Edits to a minibinder against a bacterial universal stress protein

The target was a bacterial universal stress protein with this sequence: MYRRILVPLEHTDYDDAIVSHVRELAKLCHASVVLIHVADGWAARNQHQLVLRESAEMKYDREYLEERADALESAGIVTECVLAGGDPGKEIAAAAEREHCDLVAMSTHGHRGLQDLLRGSVANEVRHHTTVPVLMVRGTPRHLHPA

The first working design was a 77-residue minibinder: NIKKEIEELGNKLFKKFKEIVRFKLAYSPESKLYIIIFVFKYKNDEEGFKISDEVFDIIEENKELFEKLAVSALPEQ

This is the structural model for those sequences.
Amino acid sequence: MYRRILVPLEHTDYDDAIVSHVRELAKLCHASVVLIHVADGWAARNQHQLVLRESAEMKYDREYLEERADALESAGIVTECVLAGGDPGKEIAAAAEREHCDLVAMSTHGHRGLQDLLRGSVANEVRHHTTVPVLMVRGTPRHLHPA
Amino acid sequence: NIKKEIEELGNKLFKKFKEIVRFKLAYSPESKLYIIIFVFKYKNDEEGFKISDEVFDIIEENKELFEKLAVSALPEQ
Repeated sequence: MYRRILVPLEHTDYDDAIVSHVRELAKLCHASVVLIHVADGWAARNQHQLVLRESAEMKYDREYLEERADALESAGIVTECVLAGGDPGKEIAAAAEREHCDLVAMSTHGHRGLQDLLRGSVANEVRHHTTVPVLMVRGTPRHLHPA
Repeated sequence: NIKKEIEELGNKLFKKFKEIVRFKLAYSPESKLYIIIFVFKYKNDEEGFKISDEVFDIIEENKELFEKLAVSALPEQ
């Protein structure tokens, strides 16, 4: 039985399917959830200007994560948020270890699932950097933005 | 009805893949999606990845059901 699930979010409408699925999975397992978003290139920015601009971008990304976490908390699921910067595959694997997760649940984009080179690259990178199992979730996202 | 069609699809896949030990069906009112969870027993992550990808591809062929469904593969503990 899984007890603590790391869920990488893209900060897009594609996140709807993975959040819905993890909600049910966490209920079945009585698991807590850790939501993570990795802002690519975040750590490479100038530190002074990074503080000013990162504050706005970090606030936007953090508010998004907190909104998703509040929805899970409303369903009775203990949920924490992690905002990270850098290479997505390495940061996700490191967070899984640091947060003591026993599952990583990652979304796919419909017909472009694990065979999509871009999506497969992140999932493969996570598998290369941790022994924590990776669950792939596939579903149709509900778009609030243009397809 | 759509729930029965999803149960039939789950049973078909359960019969087709010996690595599937069971499946569970749930409905999420928040997302308005059915959630199907296949529990797999496999020798290693590579085999599990391959089998889950095959299951996902079969489900996606039924485009009308897939629009109302989220599916995953869960390793058995």

All structures and binding effects described here were computed, not measured.

In this binder, F49→E with S72→A reduced predicted binding. Helix residue F49 had rested against target R127, while strand residue S72 had hydrogen-bonded to target H21 and touched target L135 and V137. The mutant could not be placed reliably on the target, and neither edit could be blamed alone.

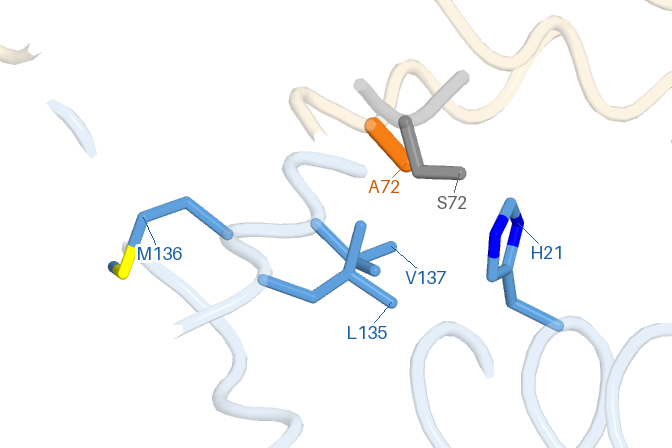
S72→A beside target H21, L135, M136 and V137, with the old side chain gray, the new one orange and target residues blue. Here and below, any dashes link polar atoms that lie close in one sampled model; some don't hold up in repeat predictions, and the text doesn't count them.

In terms of predicted binding, I35→Y with L74→H made the binder far inferior to the working design. I35 had lain against target H21 and E24, and L74 against target Y2 and L135. No dependable pose emerged, perhaps because polar rings fitted poorly where these aliphatic strand residues had been.

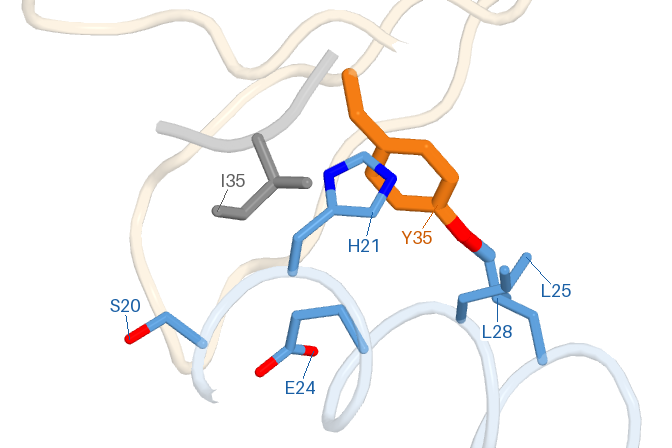
I35→Y near target S20, H21, E24, L25 and L28.

Introduced into the binder, D53→Q gave a lower predicted affinity. The helix aspartate had formed a salt bridge with target R138, which neutral glutamine cannot do. The missing charge was a plausible cause, though the mutant's placement was uncertain.

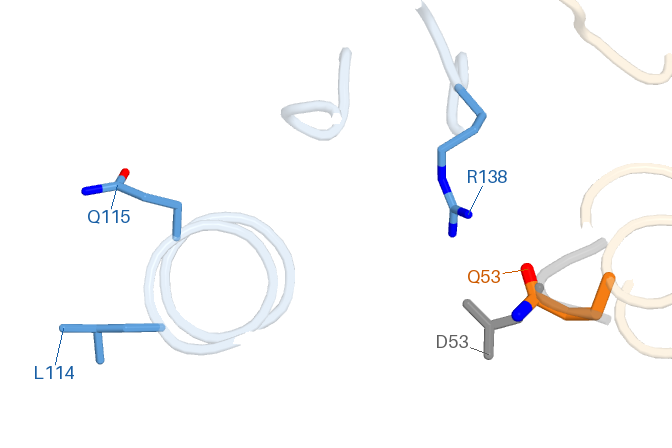
D53→Q with target L114, Q115 and R138.

With S31→I and S72→T in place, predicted binding fell sharply. Loop residue S31 had hydrogen-bonded to target S20, and S72 to target H21. Isoleucine lacks a hydroxyl, and threonine's extra methyl may have crowded the strand, but there was no trustworthy pose to check either idea.

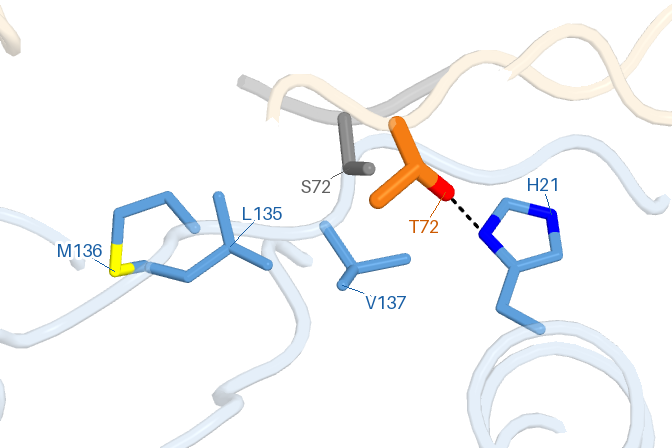
S72→T beside target H21, L135, M136 and V137.

With E30→I and I35→T in place, the binder was predicted to greatly underperform the working design. The edits removed the loop charge that had paired with target R23 and shrank the side chain lying against target H21 and E24. Either could have mattered, and the new contacts remained unresolved.

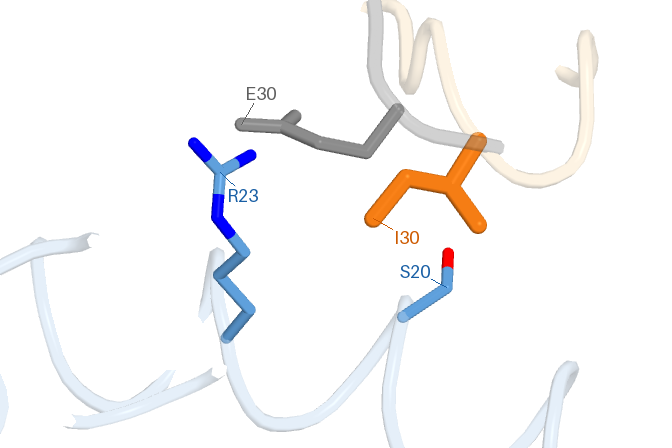
E30→I near target S20 and R23.

In this binder, F56→W with L69→E strongly reduced modelled binding. Helix residue F56 had nestled against target M136 and R138, whereas strand residue L69 had only grazed target G139. No convincing complex resulted, possibly because of the larger ring or the charge replacing a hydrophobic residue.

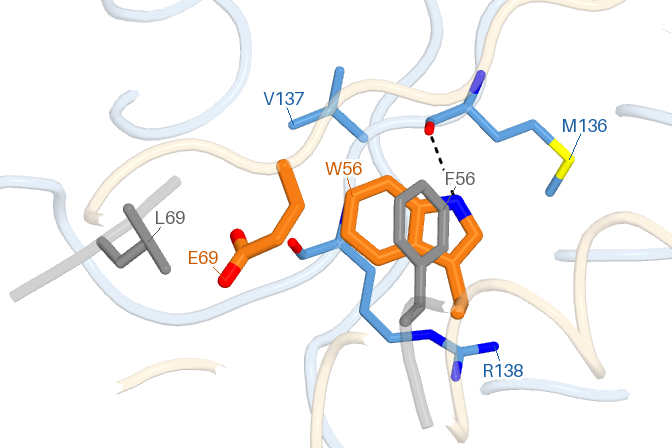
F56→W and L69→E with target M136, V137 and R138.

For binding the target, E60→D was predicted to make the binder superior to the working design, and it was kept. The shorter helix side chain retained the salt bridge to target R138 and now leaned on target R112. The binder shifted, so that its S28 hydrogen-bonded to target S20, its L33 met target A17 and its I35 reached target S20. Binder D53 and D57 lost their bridges to target R138, and binder F66 left target G139, so the gain may have reflected the overall fit.

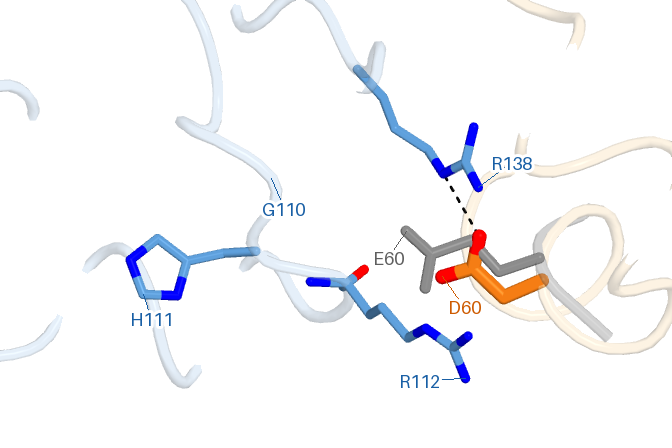
E60→D among target G110, H111, R112 and R138.

Introduced together, F49→D and F66→A improved the computed affinity, and both were carried forward. F49, by then only loosely touching the target, became an aspartate that salt-bridged target R127. The alanine gave up loop residue F66's packing against target R138 and T140, and binder P75 lost contact with target Y2. The new bridge may have helped, but it was not isolated, and glutamate at binder position 49 had been part of a losing pair.

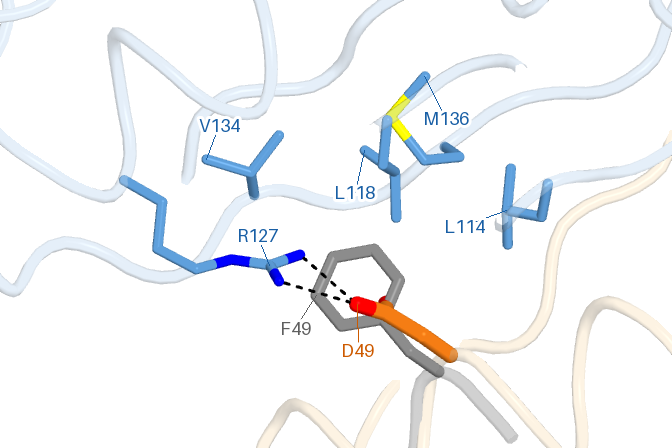
F49→D near target L114, L118, R127, V134 and M136.

With E67→D in place, predicted binding rose, and the edit joined the working design. This loop residue had skimmed target T140 and H143, and afterwards skimmed only the former. Its own contacts explained little, but neighbouring binder A66 gained a backbone hydrogen bond to target R138, suggesting an indirect benefit.

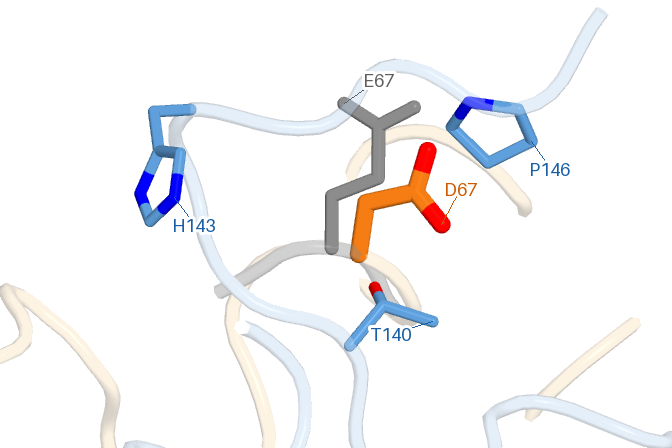
E67→D with target T140, H143 and P146.

With D45→F and V71→A in place, the binder roughly matched the working design in predicted binding, and the pair was not adopted. The new ring on the helix lay against target R127, which D45 had hardly reached, while strand residue A71 kept valine's backbone hydrogen bond to target R138. The pose shifted with apparently offsetting changes: binder E30 gained a salt bridge to target K27, for example, while binder K24 lost one to target E24.

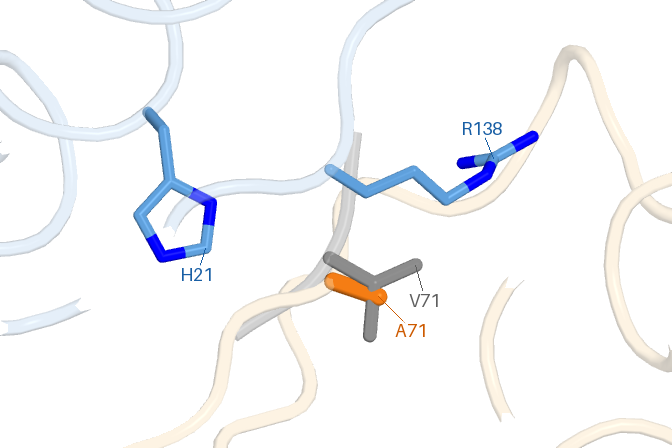
V71→A beside target H21 and R138.

In this binder, V71→A with S72→G boosted predicted binding, and both edits were retained. The backbone bond to target R138 survived, but glycine gave up serine's hydrogen bond to target H21 and only brushed target L135 to V137. The binder moved, bringing its S28 against target E24 and its E30 against target R23, while its K24 and A26 lost contact with target E24. Smaller side chains may have let the strand settle better, although alanine at binder position 72 had earlier been in a losing pair.

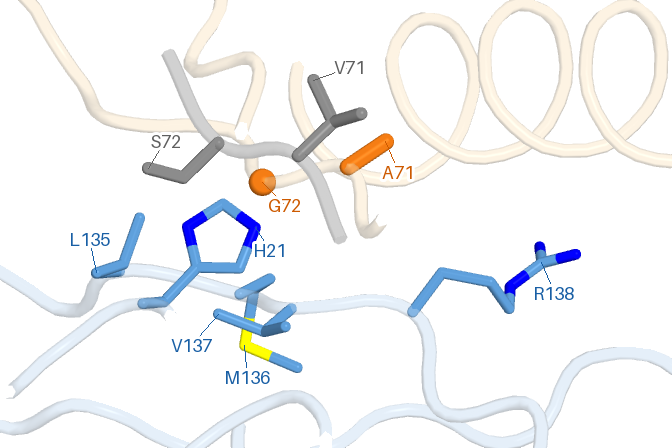
S72→G and V71→A along target H21, L135, M136, V137 and R138.

In terms of modelled binding, E30→I with F56→M left the binder far inferior to the working design. E30 had bridged target R23 and K27, despite lying near the like charge of target E24, and F56 had pressed against target T108 and R138. The mutant had no reliable pose. Losing the bridges, the ring or both could have been responsible.

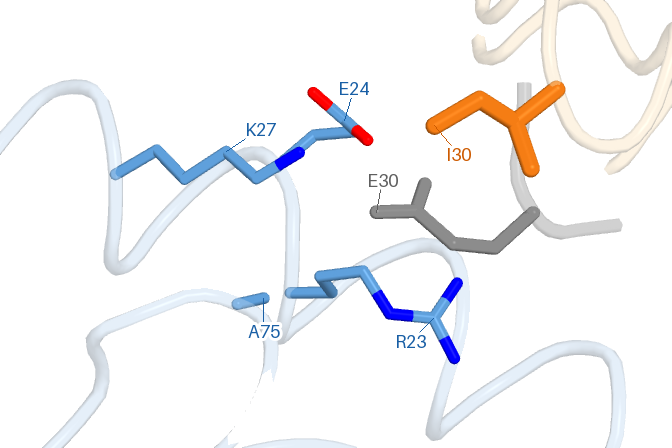
E30→I, laid onto the earlier design's pose, near target R23, E24, K27 and A75.

Introduced into the binder, A70→N compromised the predicted affinity. This strand alanine had hydrogen-bonded through its backbone to target H21, whereas asparagine lay against that histidine and bonded to target S20. Binder S31 switched its hydrogen bond from target S20 to E24, and binder E30 and I35 lost some packing. The new bond seemed to displace better interactions.

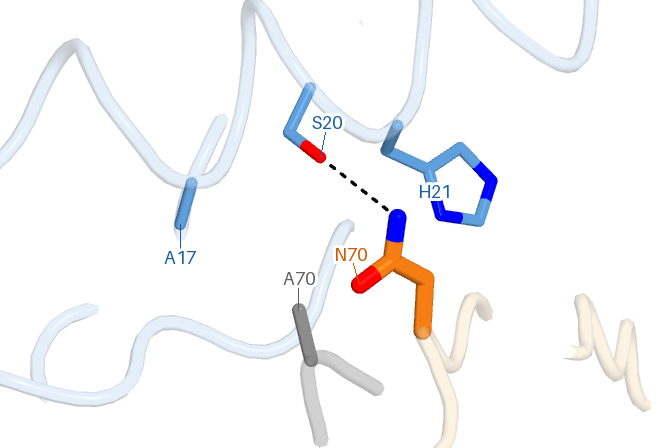
A70→N beside target A17, S20 and H21.

With A71→W and P75→L in place, computed binding fell steeply. A71 had paired backbone to backbone with target R138, while P75, further along the strand, had scarcely met target P133 and V134. Tryptophan may have obstructed the pairing, or losing proline may have loosened the strand's end, but the mutant could not be positioned with confidence.

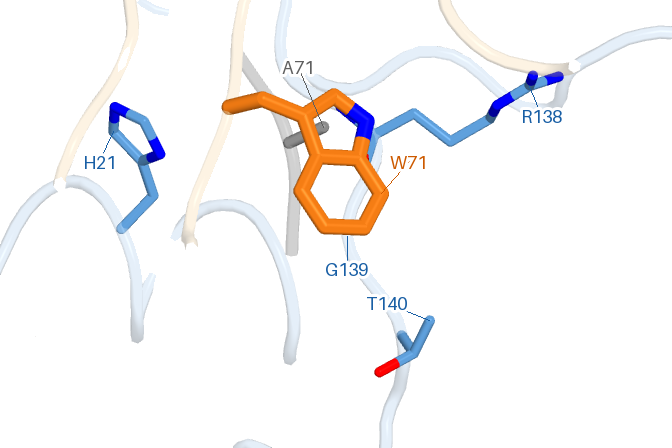
A71→W with target H21, R138, G139 and T140.

With L33→A and P75→Q in place, the binder was expected to fall far short of the working design. Strand residue L33 had rested on target R142, and alanine offers much less surface. P75's faint contacts explained little, though its rigid ring may have mattered. No credible pose was found.

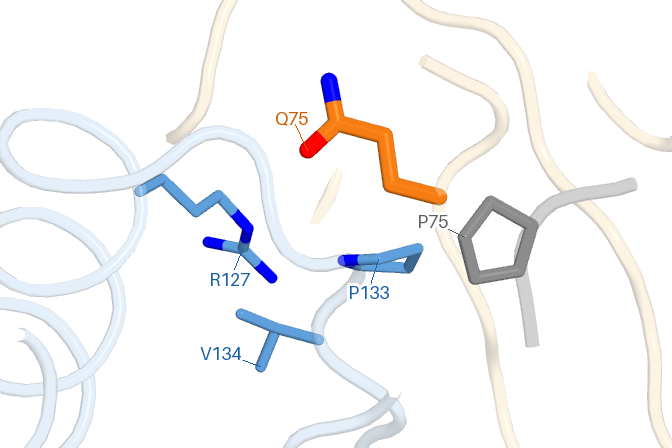
P75→Q near target R127, P133 and V134.

In this binder, D53→E did not appreciably alter predicted binding, so D53 stayed. Glutamate preserved the salt bridge to target R138, which the working design had regained, and added a hydrogen bond to target T108. Alongside the earlier glutamine, this suggested that charge mattered more here than length.

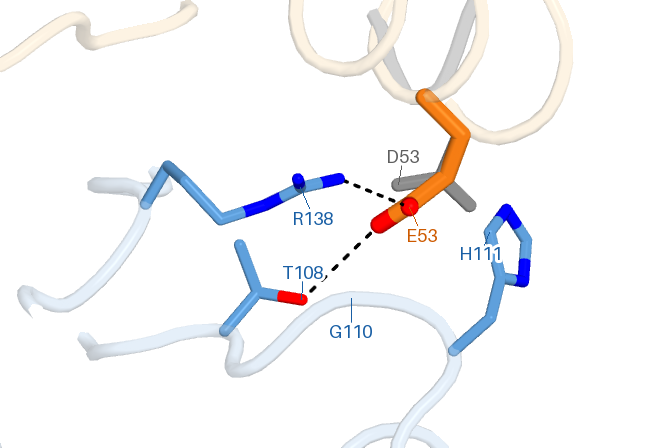
D53→E among target T108, G110, H111 and R138.

For binding the target, P75→G with Q77→S was predicted to leave the binder far below the working design. P75 had grazed target P133 and V134, and terminal Q77 had lain against target Y2. The mutant's contacts were uncertain. Glycine may have made the tail too flexible, but proline was never replaced alone.

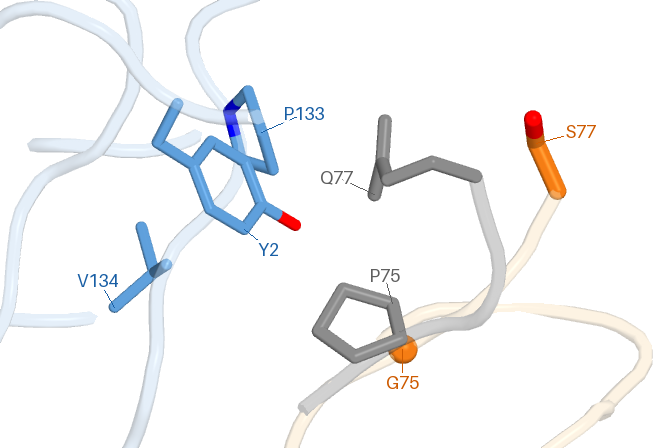
Q77→S and P75→G, laid onto the earlier design's pose, beside target Y2, P133 and V134.

Introduced together, A26→L and S31→D gave an improved predicted affinity and entered the working design. Strand residue A26 had lacked any steady contact, whereas leucine reached target E24. S31 had hydrogen-bonded to target S20 and R23, and aspartate kept the first bond while turning the second into a salt bridge. Added packing and charge pairing could each have contributed.

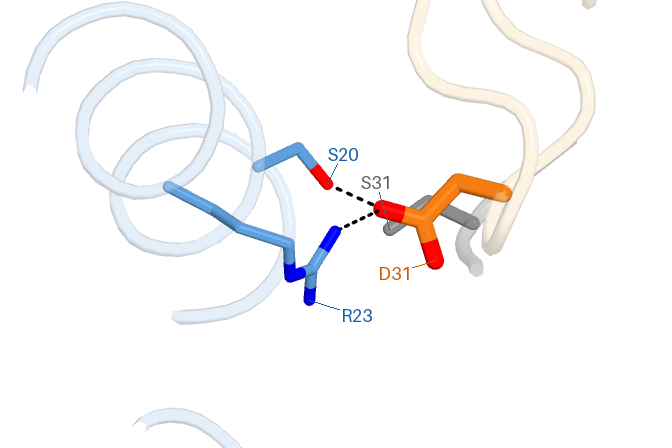
S31→D with target S20 and R23.

With I37→T in place, the binder was modelled as about level with the working design, and I37 was retained. This strand isoleucine had only brushed target H21 and L135. Threonine packed against the histidine and hydrogen-bonded to it, but binder A70 lost its own bond to that residue, so one interaction apparently replaced another.

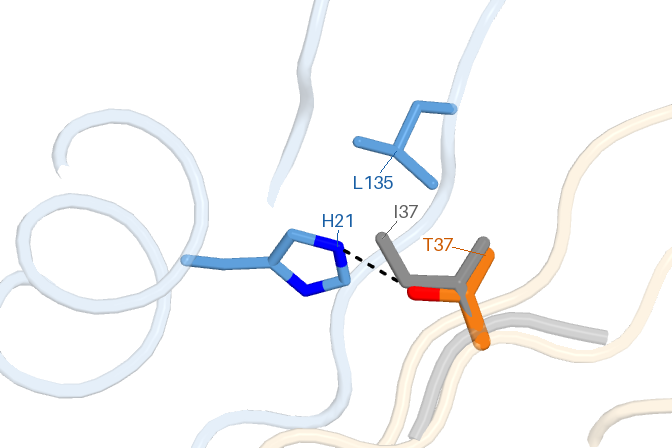
I37→T beside target H21 and L135.

The best design carried A26→L, S31→D, F49→D, E60→D, F66→A, E67→D, V71→A and S72→G. Its interface was confidently modelled, and its predicted binding was far better than at the start. Its sequence was: NIKKEIEELGNKLFKKFKEIVRFKLLYSPEDKLYIIIFVFKYKNDEEGDKISDEVFDIIDENKELADKLAAGALPEQ

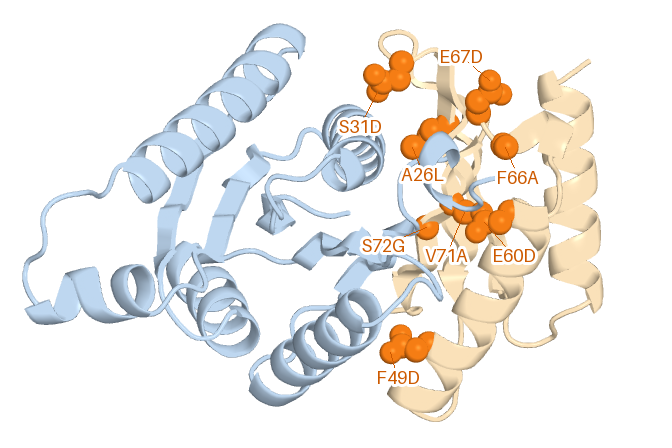
The final complex, with the target pale blue, the binder pale orange and side chains that differ from the start as orange spheres.

Overall, the predictions favored acidic binder residues facing the target's basic ones: D53, D57 and D60 around target R138, D49 at target R127, D31 at target R23 and E30 at target K27. They also favored a binder strand of small residues from A70 to A73, its backbone hydrogen-bonded to target H21, R138 and M136. Hydrophobic binder side chains completed the interface, with L26 on target E24, I35 on target S20, H21 and E24, F56 on target T108 and R138, and L74 on target Y2 and L135.

Single edits to the binder argued against neutralizing D53 or putting asparagine at position 70, and extra hydrogen bonds from positions 37 and 53 brought no predicted gain. The predictions also disfavored tryptophan at binder position 71, threonine at 72, isoleucine at 30 or 31, and the replacements tried for binder L33, I35, F56, L69, L74, P75 and Q77, though each of those warnings rested on paired edits.